Interviewer: The target is the MGS-like domain of the carbamoyl phosphate synthase large chain from Methanosarcina barkeri.

Its sequence is: NVLPLTGKVFLSIRNADKTELVDVAKKLQAAGLELMGTEGTVNYLAQHGVFMDVVKKVHDGSPNVIDMMRRDEVNLIINTPTSKQSRRDGSRIRRAAVDFKVPYITTMQAAIAAAAAIETMKKGEELTIKSINEYHKEMEEE

The starting minibinder is: DLERVLRSGLRQLRRFPLFRRHMAAGVRIVSARVSPNPDEPGTYALRVDYSNGLATILIFRPDPND

A model of the two together, with the target as the first chain:
């Protein structure tokens, strides 16, 4: 599955993984991706200066991440299960992600790797644009 | 007072791209409220609910000039 360079990322992260979450979220936002998450994840990130939309948990109703996938408003899902109930939600989300062809990540280590990959790819894009602009500027003798 | 705190939070929220994107899309605020943040004294949590069913949570320190 191809990681998105644009669009929206859903985050729902268990407490044990939140130590590393802030850096991941910041890298994704710096790359131009919009974020959303469940309330616990969003509240944790807000305490660290990272702000995003709150989406309901699947078992709490609509709109939830499955609704957002259906609306083509989610391009990457990072969901690390926390409890028996969130495991059940996670199974529903995974099935929906397959159906809607949205990349689905379930570990913080994979999330760290994905954020780093996206950051690297966006830096390559930026350098290419800068080089083209510098070339055009050099061709104009003004 | 909490009314002043709320105004400060809403003013700060306007600076964020996610809020500007909601407004540009015609999404409206349907409720807004603040509460003290127990994790860090002197800060507050602003919760804004939108017409599209989404919400924003902002942790902020009120501007003393508000």
């Amino acid at each position: 599955n191809v990681l998105p360079l644009t669009g929206k990322v859903f985050l729902s992260i268990r407490n044990a993984d939140k130590t590393e979450l802030v850096d991941v979220a910041k890298k994704l936002q710096a790359a131009g991706l919009e974020l959303m998450g469940t309330e616990g994840t969003v509240n944790y990130l807000a305490q660290h200066g990272v702000f995003m939309d709150v989406v309901k948990k699947v078992h709490d109703g609509s709109p939830n991440v499955i609704d957002m996938m259906r609306r083509d408003e989610v391009n990457l899902i990072i969901n690390t299960p926390t409890s028996k109930q969130s495991r059940r939600d996670g199974s529903r989300i995974r099935r929906a992600a397959v159906d809607f062809k949205v990349p689905y990540i379930t570990t913080m280590q994979a999330a760290i790797a994905a954020a780093a990959a996206i950051e690297t790819m966006k830096k390559g894009e930026e350098l290419t644009i800068k080089s083209i602009n510098e070339y055009h500027k050099e061709m104009e003798e003004e | 007072d909490l009314e002043r705190v709320l105004r400060s939070g809403l003013r700060q929220l306007r600076r964020f791209p996610l809020f500007r994107r909601h407004m540009a899309a015609g999404v409206r605020i349907v409720s807004a409220r603040v509460s003290p943040n127990p994790d860090e004294p002197g800060t507050y949590a602003l919760r804004v609910d939108y017409s599209n069913g989404l919400a924003t949570i902002l942790i902020f320190r009120p501007d003393p000039n508000d």

Designer: Every structure and outcome here comes from computational prediction, with no binding measurements behind it.

Interviewer: The first round puts tyrosine in place of Leu54 and asparagine in place of Ala55, in the binder's third strand. Leu54 touches target Val55, while Ala55 rests against target Val54 and pairs with its backbone.

Designer: The variant ranks far worse than the start and has no reliable placement on the target. Tyrosine may be too bulky, or asparagine too polar beside a valine, but I cannot separate the two.

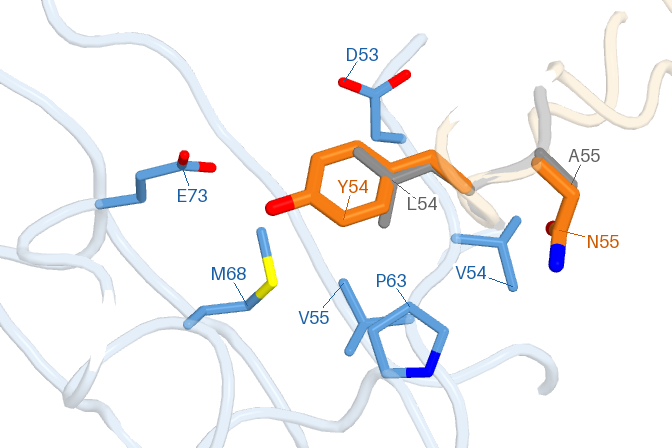
Tyr54 and Asn55 overlaid on the earlier pose near target Val54 and Val55, with old side chains gray, new ones orange and target residues blue. Throughout, dashed lines are the polar contacts of just the one model drawn; only those that persist from model to model count as bonds in the text.

Interviewer: What about lysine in place of Asp39, a binder loop residue lying against target Gln47?

Designer: That ranks better and becomes the best design so far. Lysine touches the same glutamine, so the contacts don't explain the gain. Removing a negative charge near a target rich in acidic residues may help.

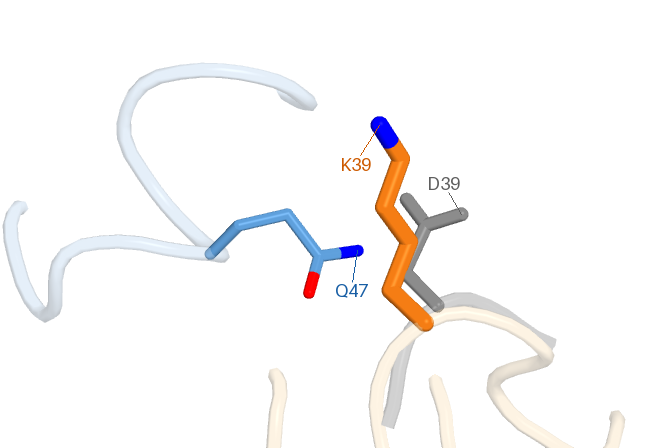
Lysine in place of Asp39, beside target Gln47.

Interviewer: Next come phenylalanine in place of Leu18 and arginine in place of Asn52. Leu18, in the binder's second helix, meets target Phe51 and Met52; Asn52, in a loop, only grazes target Pro63.

Designer: The pair comes out far behind in the prediction, with no trustworthy pose. A rigid ring might not fit the leucine's space, although the long, charged arginine could also be responsible.

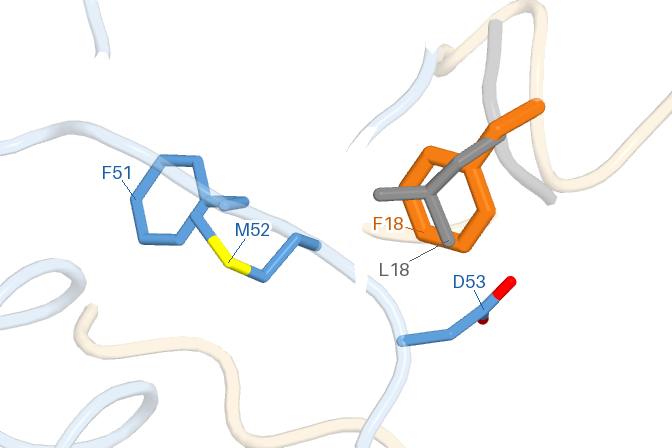
Phenylalanine in place of Leu18, overlaid on the earlier pose near target Phe51, Met52 and Asp53.

Interviewer: And glutamate in place of Phe16, with asparagine in place of Thr56? The binder's loop residue Phe16 leans on target Phe51, and its strand residue Thr56 brushes target Met52 and Asp53.

Designer: This ranks far worse, and the binder shifts. Both new residues touch target Phe51, and Asn56 hydrogen-bonds to target Asp53. I suspect that trading an aromatic contact for a charge beside Phe51 costs more than the bond returns.

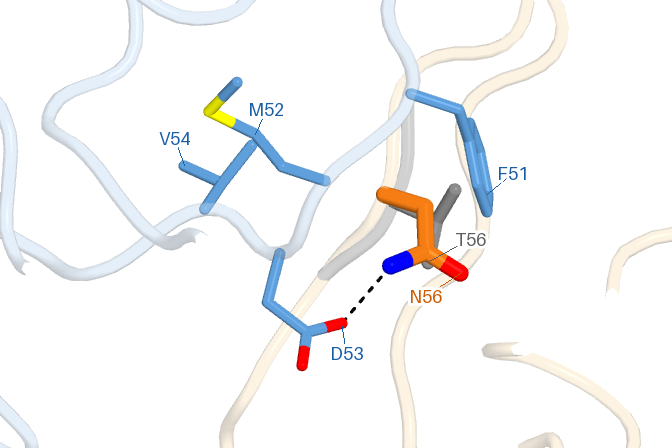
Asparagine in place of Thr56, with target Phe51, Met52 and Asp53.

Interviewer: Phenylalanine in place of Leu18 returns, now with phenylalanine in place of Ala55. That alters the binder's contacts with target Phe51 and Met52, and with target Val54.

Designer: It is predicted to be strongly deleterious, and no dependable complex emerges. Both variants carrying Phe18 fare badly, which casts suspicion on it, though neither isolates it.

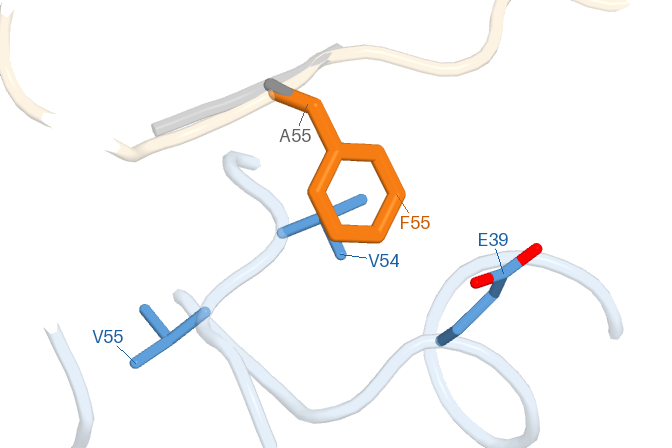
Phenylalanine in place of Ala55, overlaid on the earlier pose near target Glu39, Val54 and Val55.

Interviewer: How does tryptophan in place of Ile59 do? That isoleucine, in the binder's third strand, sits against target Ala46 and Gln47.

Designer: It ranks far worse. Tryptophan keeps those neighbors and hydrogen-bonds to target Asn43, including its backbone, while binder Leu18 reaches target Asp53. However, binder Asn37 loses its hydrogen bond to target Gln47. The large ring probably disturbs the fit along this target helix, despite the added contacts.

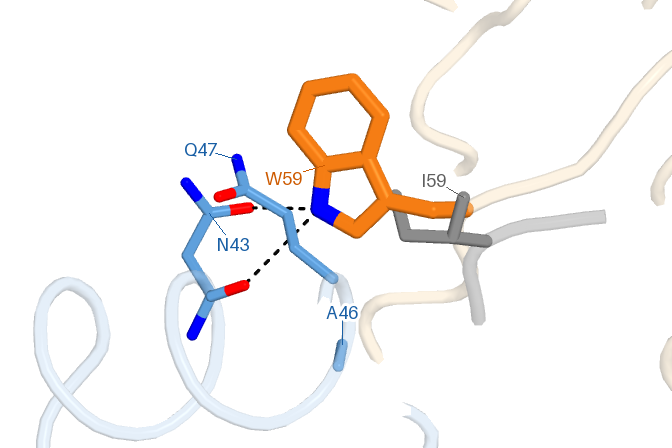
Tryptophan in place of Ile59, with target Asn43, Ala46 and Gln47.

Interviewer: Then there is alanine in place of Leu54. In the best design so far, this binder leucine touches target Asp53.

Designer: That falls far behind in the prediction, leaving the binder's position uncertain. As a lone substitution, it suggests that this site needs more nonpolar reach than a methyl group offers.

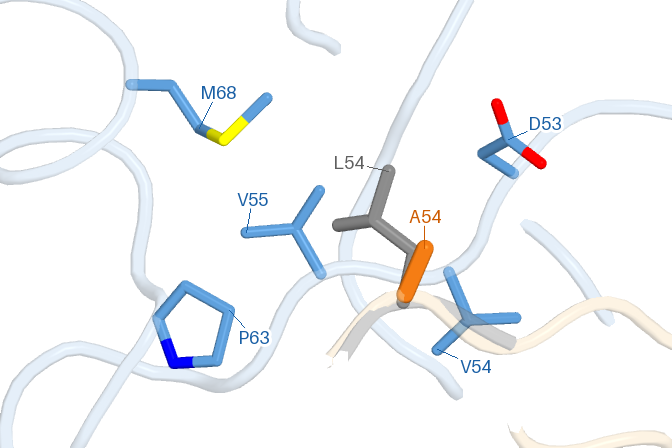
Alanine in place of Leu54, overlaid on the earlier pose near target Asp53, Val55 and Met68.

Interviewer: What about methionine in place of Leu54 and tyrosine in place of Ala55, the binder residues against target Asp53 and Val54?

Designer: They come out ahead in the prediction and join Lys39 in the best design so far. Met54 spans target Asp53, Val55 and Met68. Tyr55 keeps the backbone pairing with target Val54 and hydrogen-bonds to target Glu39. Binder Leu13 now meets target Phe51, and binder Leu18 adds target Glu34 and Asp53.

In exchange, binder Arg47 loses its salt bridge to target Glu39, and binder Arg21 and Ile57 lose their packing against target Glu34 and Val54, respectively. Flexible methionine plausibly follows this surface well, but either substitution could supply the gain.

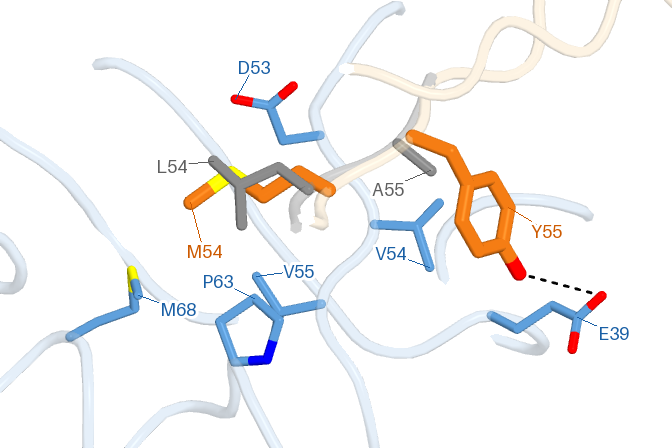
Methionine in place of Leu54 and tyrosine in place of Ala55, with target Glu39, Asp53, Val54, Val55 and Met68.

Interviewer: The next round has arginine in place of Leu18 and glycine in place of Asn52. Binder Leu18 now contacts target Glu34, Phe51, Met52 and Asp53, while Asn52 still skims target Pro63.

Designer: It ranks far worse, without a credible docking arrangement. Despite the acidic neighbors, position 18 may need a nonpolar group against target Phe51 and Met52. Glycine could also loosen the binder's loop.

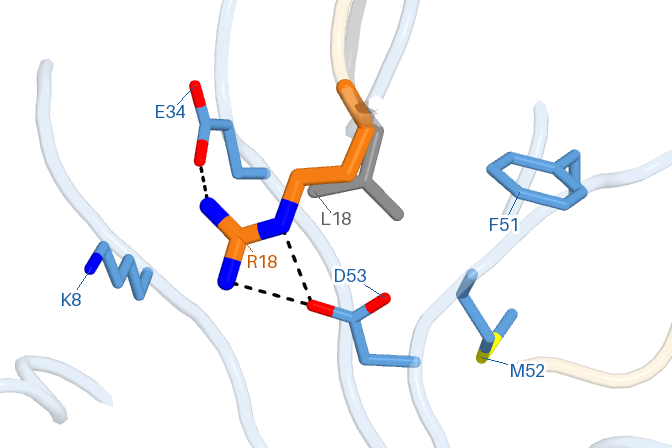
Arginine in place of Leu18, with target Glu34, Phe51, Met52 and Asp53.

Interviewer: Suppose the binder has aspartate in place of Phe16 and threonine in place of Asn37. The old residues touch target Phe51 and hydrogen-bond to target Gln47, respectively.

Designer: The combination is predicted to be highly deleterious, and its placement is unreliable. As with glutamate, a charge beside target Phe51 is a likely problem, and threonine may not reach the glutamine.

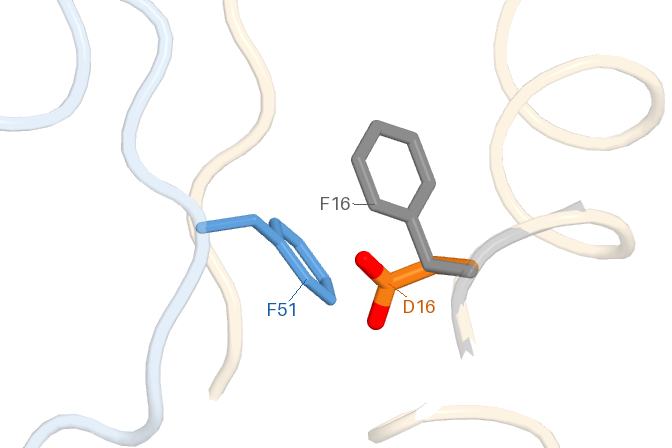
Aspartate in place of Phe16, overlaid on the earlier pose beside target Phe51.

Interviewer: Now take alanine in place of Tyr55 and asparagine in place of Thr56. Binder Tyr55 engages target Glu39 and Val54, and Thr56 lies against target Phe51 and Asp53.

Designer: This ranks better, and both are carried forward. Ala55 keeps the backbone pairing, while Asn56 touches target Phe51 and hydrogen-bonds to Asp53 and the Met52 backbone. Binder Arg47 regains its salt bridge and Ile57 gains target Val42 and Val54, though Leu18 leaves target Glu34.

Removing the ring may make room for those neighbors while asparagine secures the target loop. Its success here also points to Glu16 as the trouble in their earlier pairing.

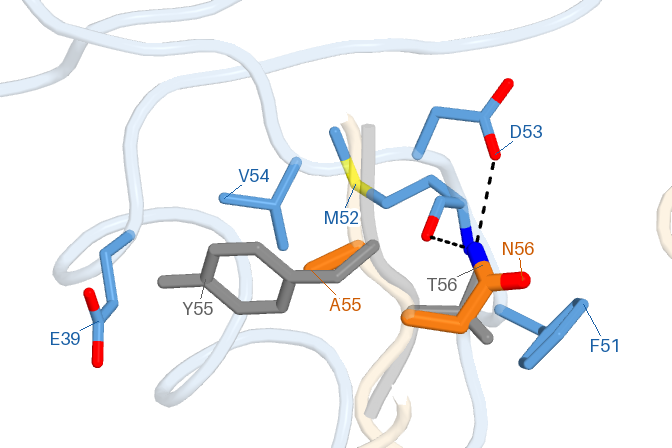
Alanine in place of Tyr55 and asparagine in place of Thr56, with target Glu39 and Phe51 through Val54.

Interviewer: What follows from valine in place of Lys39 and arginine in place of Ile57? Binder Lys39 touches target Gln47, and Ile57, in the third strand, sits among target Val42, Asn43 and Val54.

Designer: The variant lands far behind in the prediction, with no settled pose. Burying arginine's charge between valines seems the likelier cause, though the loop substitution may contribute.

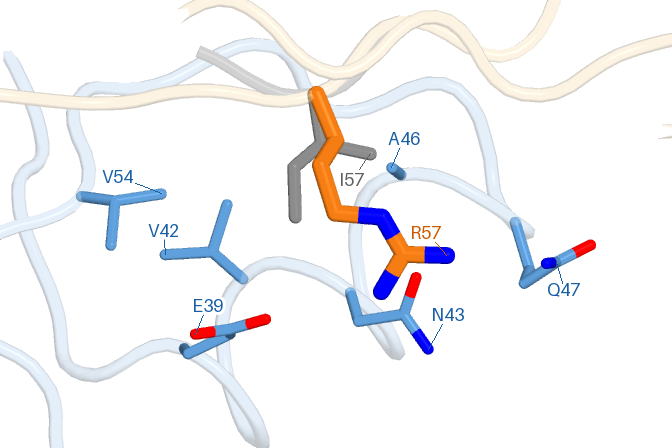
Arginine in place of Ile57, overlaid on the earlier pose near target Val42, Asn43 and Val54.

Interviewer: And tyrosine in place of both Phe16 and His22? Binder Phe16 meets target Phe51, and His22, in the second helix, hydrogen-bonds to target Asp53.

Designer: That ranks far worse and yields no convincing complex. A hydroxyl at position 16 might be awkward to bury, or the longer ring at 22 might spoil the hydrogen bond's geometry.

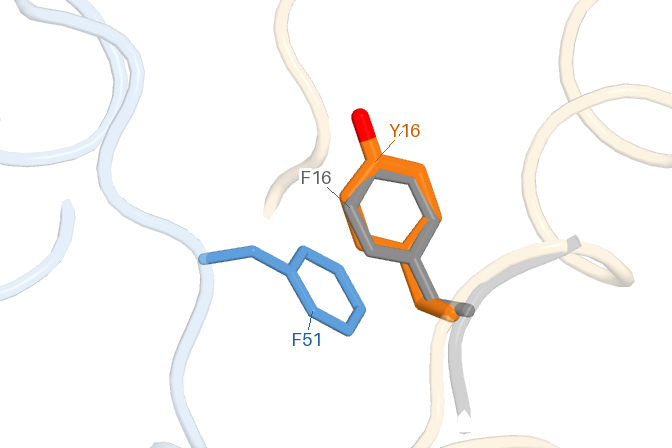
Tyrosine in place of Phe16, overlaid on the earlier pose beside target Phe51.

Interviewer: Another round puts histidine in place of Arg47 and isoleucine in place of Ala55. Arg47, in the binder's second strand, forms the salt bridge with target Glu39, and Ala55 pairs with target Val54.

Designer: It ranks worse. Ile55 preserves the pairing, but His47 makes no consistent target contact, and binder Ile57 loses target Val42. Histidine is shorter and mostly uncharged, so the missing salt bridge is a reasonable explanation, perhaps alongside crowding by Ile55.

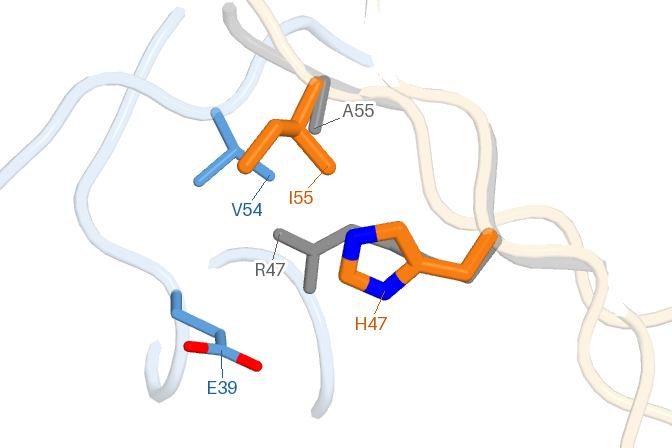
Isoleucine in place of Ala55 and histidine in place of Arg47, with target Glu39 and Val54.

Interviewer: How about tyrosine in place of Asn37 and leucine in place of Ile57? Binder Asn37 hydrogen-bonds to target Gln47, while Ile57 contacts target Val42, Asn43 and Val54.

Designer: These are predicted to be strongly deleterious. The binder moves, neither new residue holds a contact, and binder Lys39 and Ile59 both lose target Gln47. Tyrosine may displace the loop, or leucine's different branching may fit poorly between the valines.

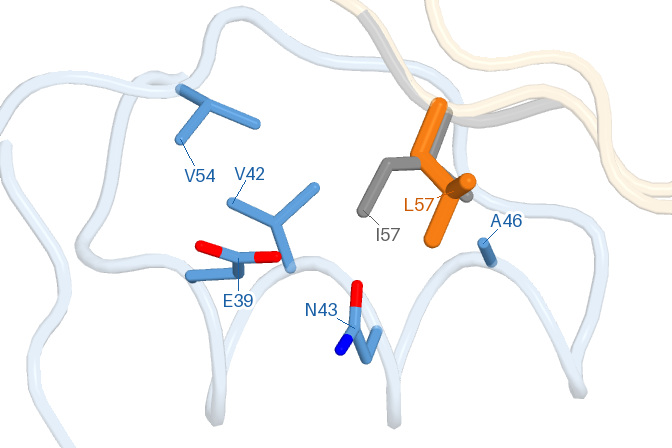
Leucine in place of Ile57, with target Val42, Asn43 and Val54.

Interviewer: What of methionine in place of Phe16 and glutamine in place of Lys39, the binder residues against target Phe51 and Gln47?

Designer: The pair is predicted to be about neutral and is not kept. Both contacts persist. Unless opposing effects cancel, position 16 can use a nonpolar chain without a ring, and position 39 needs no positive charge.

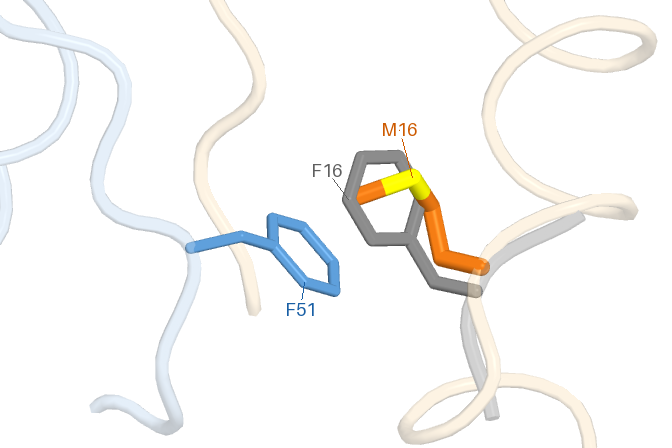
Methionine in place of Phe16, beside target Phe51.

Interviewer: Which design is best overall?

Designer: The one with lysine in place of Asp39, methionine in place of Leu54 and asparagine in place of Thr56. It ranks far better than the start, and its interface is predicted with confidence.

Its sequence is: DLERVLRSGLRQLRRFPLFRRHMAAGVRIVSARVSPNPKEPGTYALRVDYSNGMANILIFRPDPND

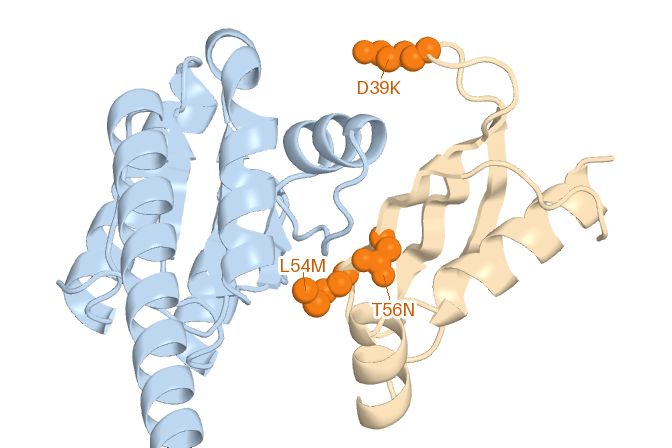
The final complex, with the target pale blue, the binder pale orange and the side chains of Lys39, Met54 and Asn56 as orange spheres.

Interviewer: So what does this target want from a binder?

Designer: The predictions favor a binder strand that pairs with the backbone of target Val54. Along it, they favor a long nonpolar chain at 54, alanine at 55 together with asparagine at 56, and isoleucines at 57 and 59 against the target helix. Around target Phe51, they favor nonpolar binder residues: Leu13, Leu18, Leu58, and phenylalanine or methionine at 16.

The favored polar links join binder Arg21 to target Glu34, His22 to target Asp53, Asn37 to target Gln47 and Arg47 to target Glu39, with lysine or glutamine at binder position 39.

The clearest things to avoid are alanine at 54, tryptophan at 59 and aspartate at 39. Charges at 16, 18 or 57 and phenylalanine at 18 also look unfavorable, though that evidence comes only from paired substitutions.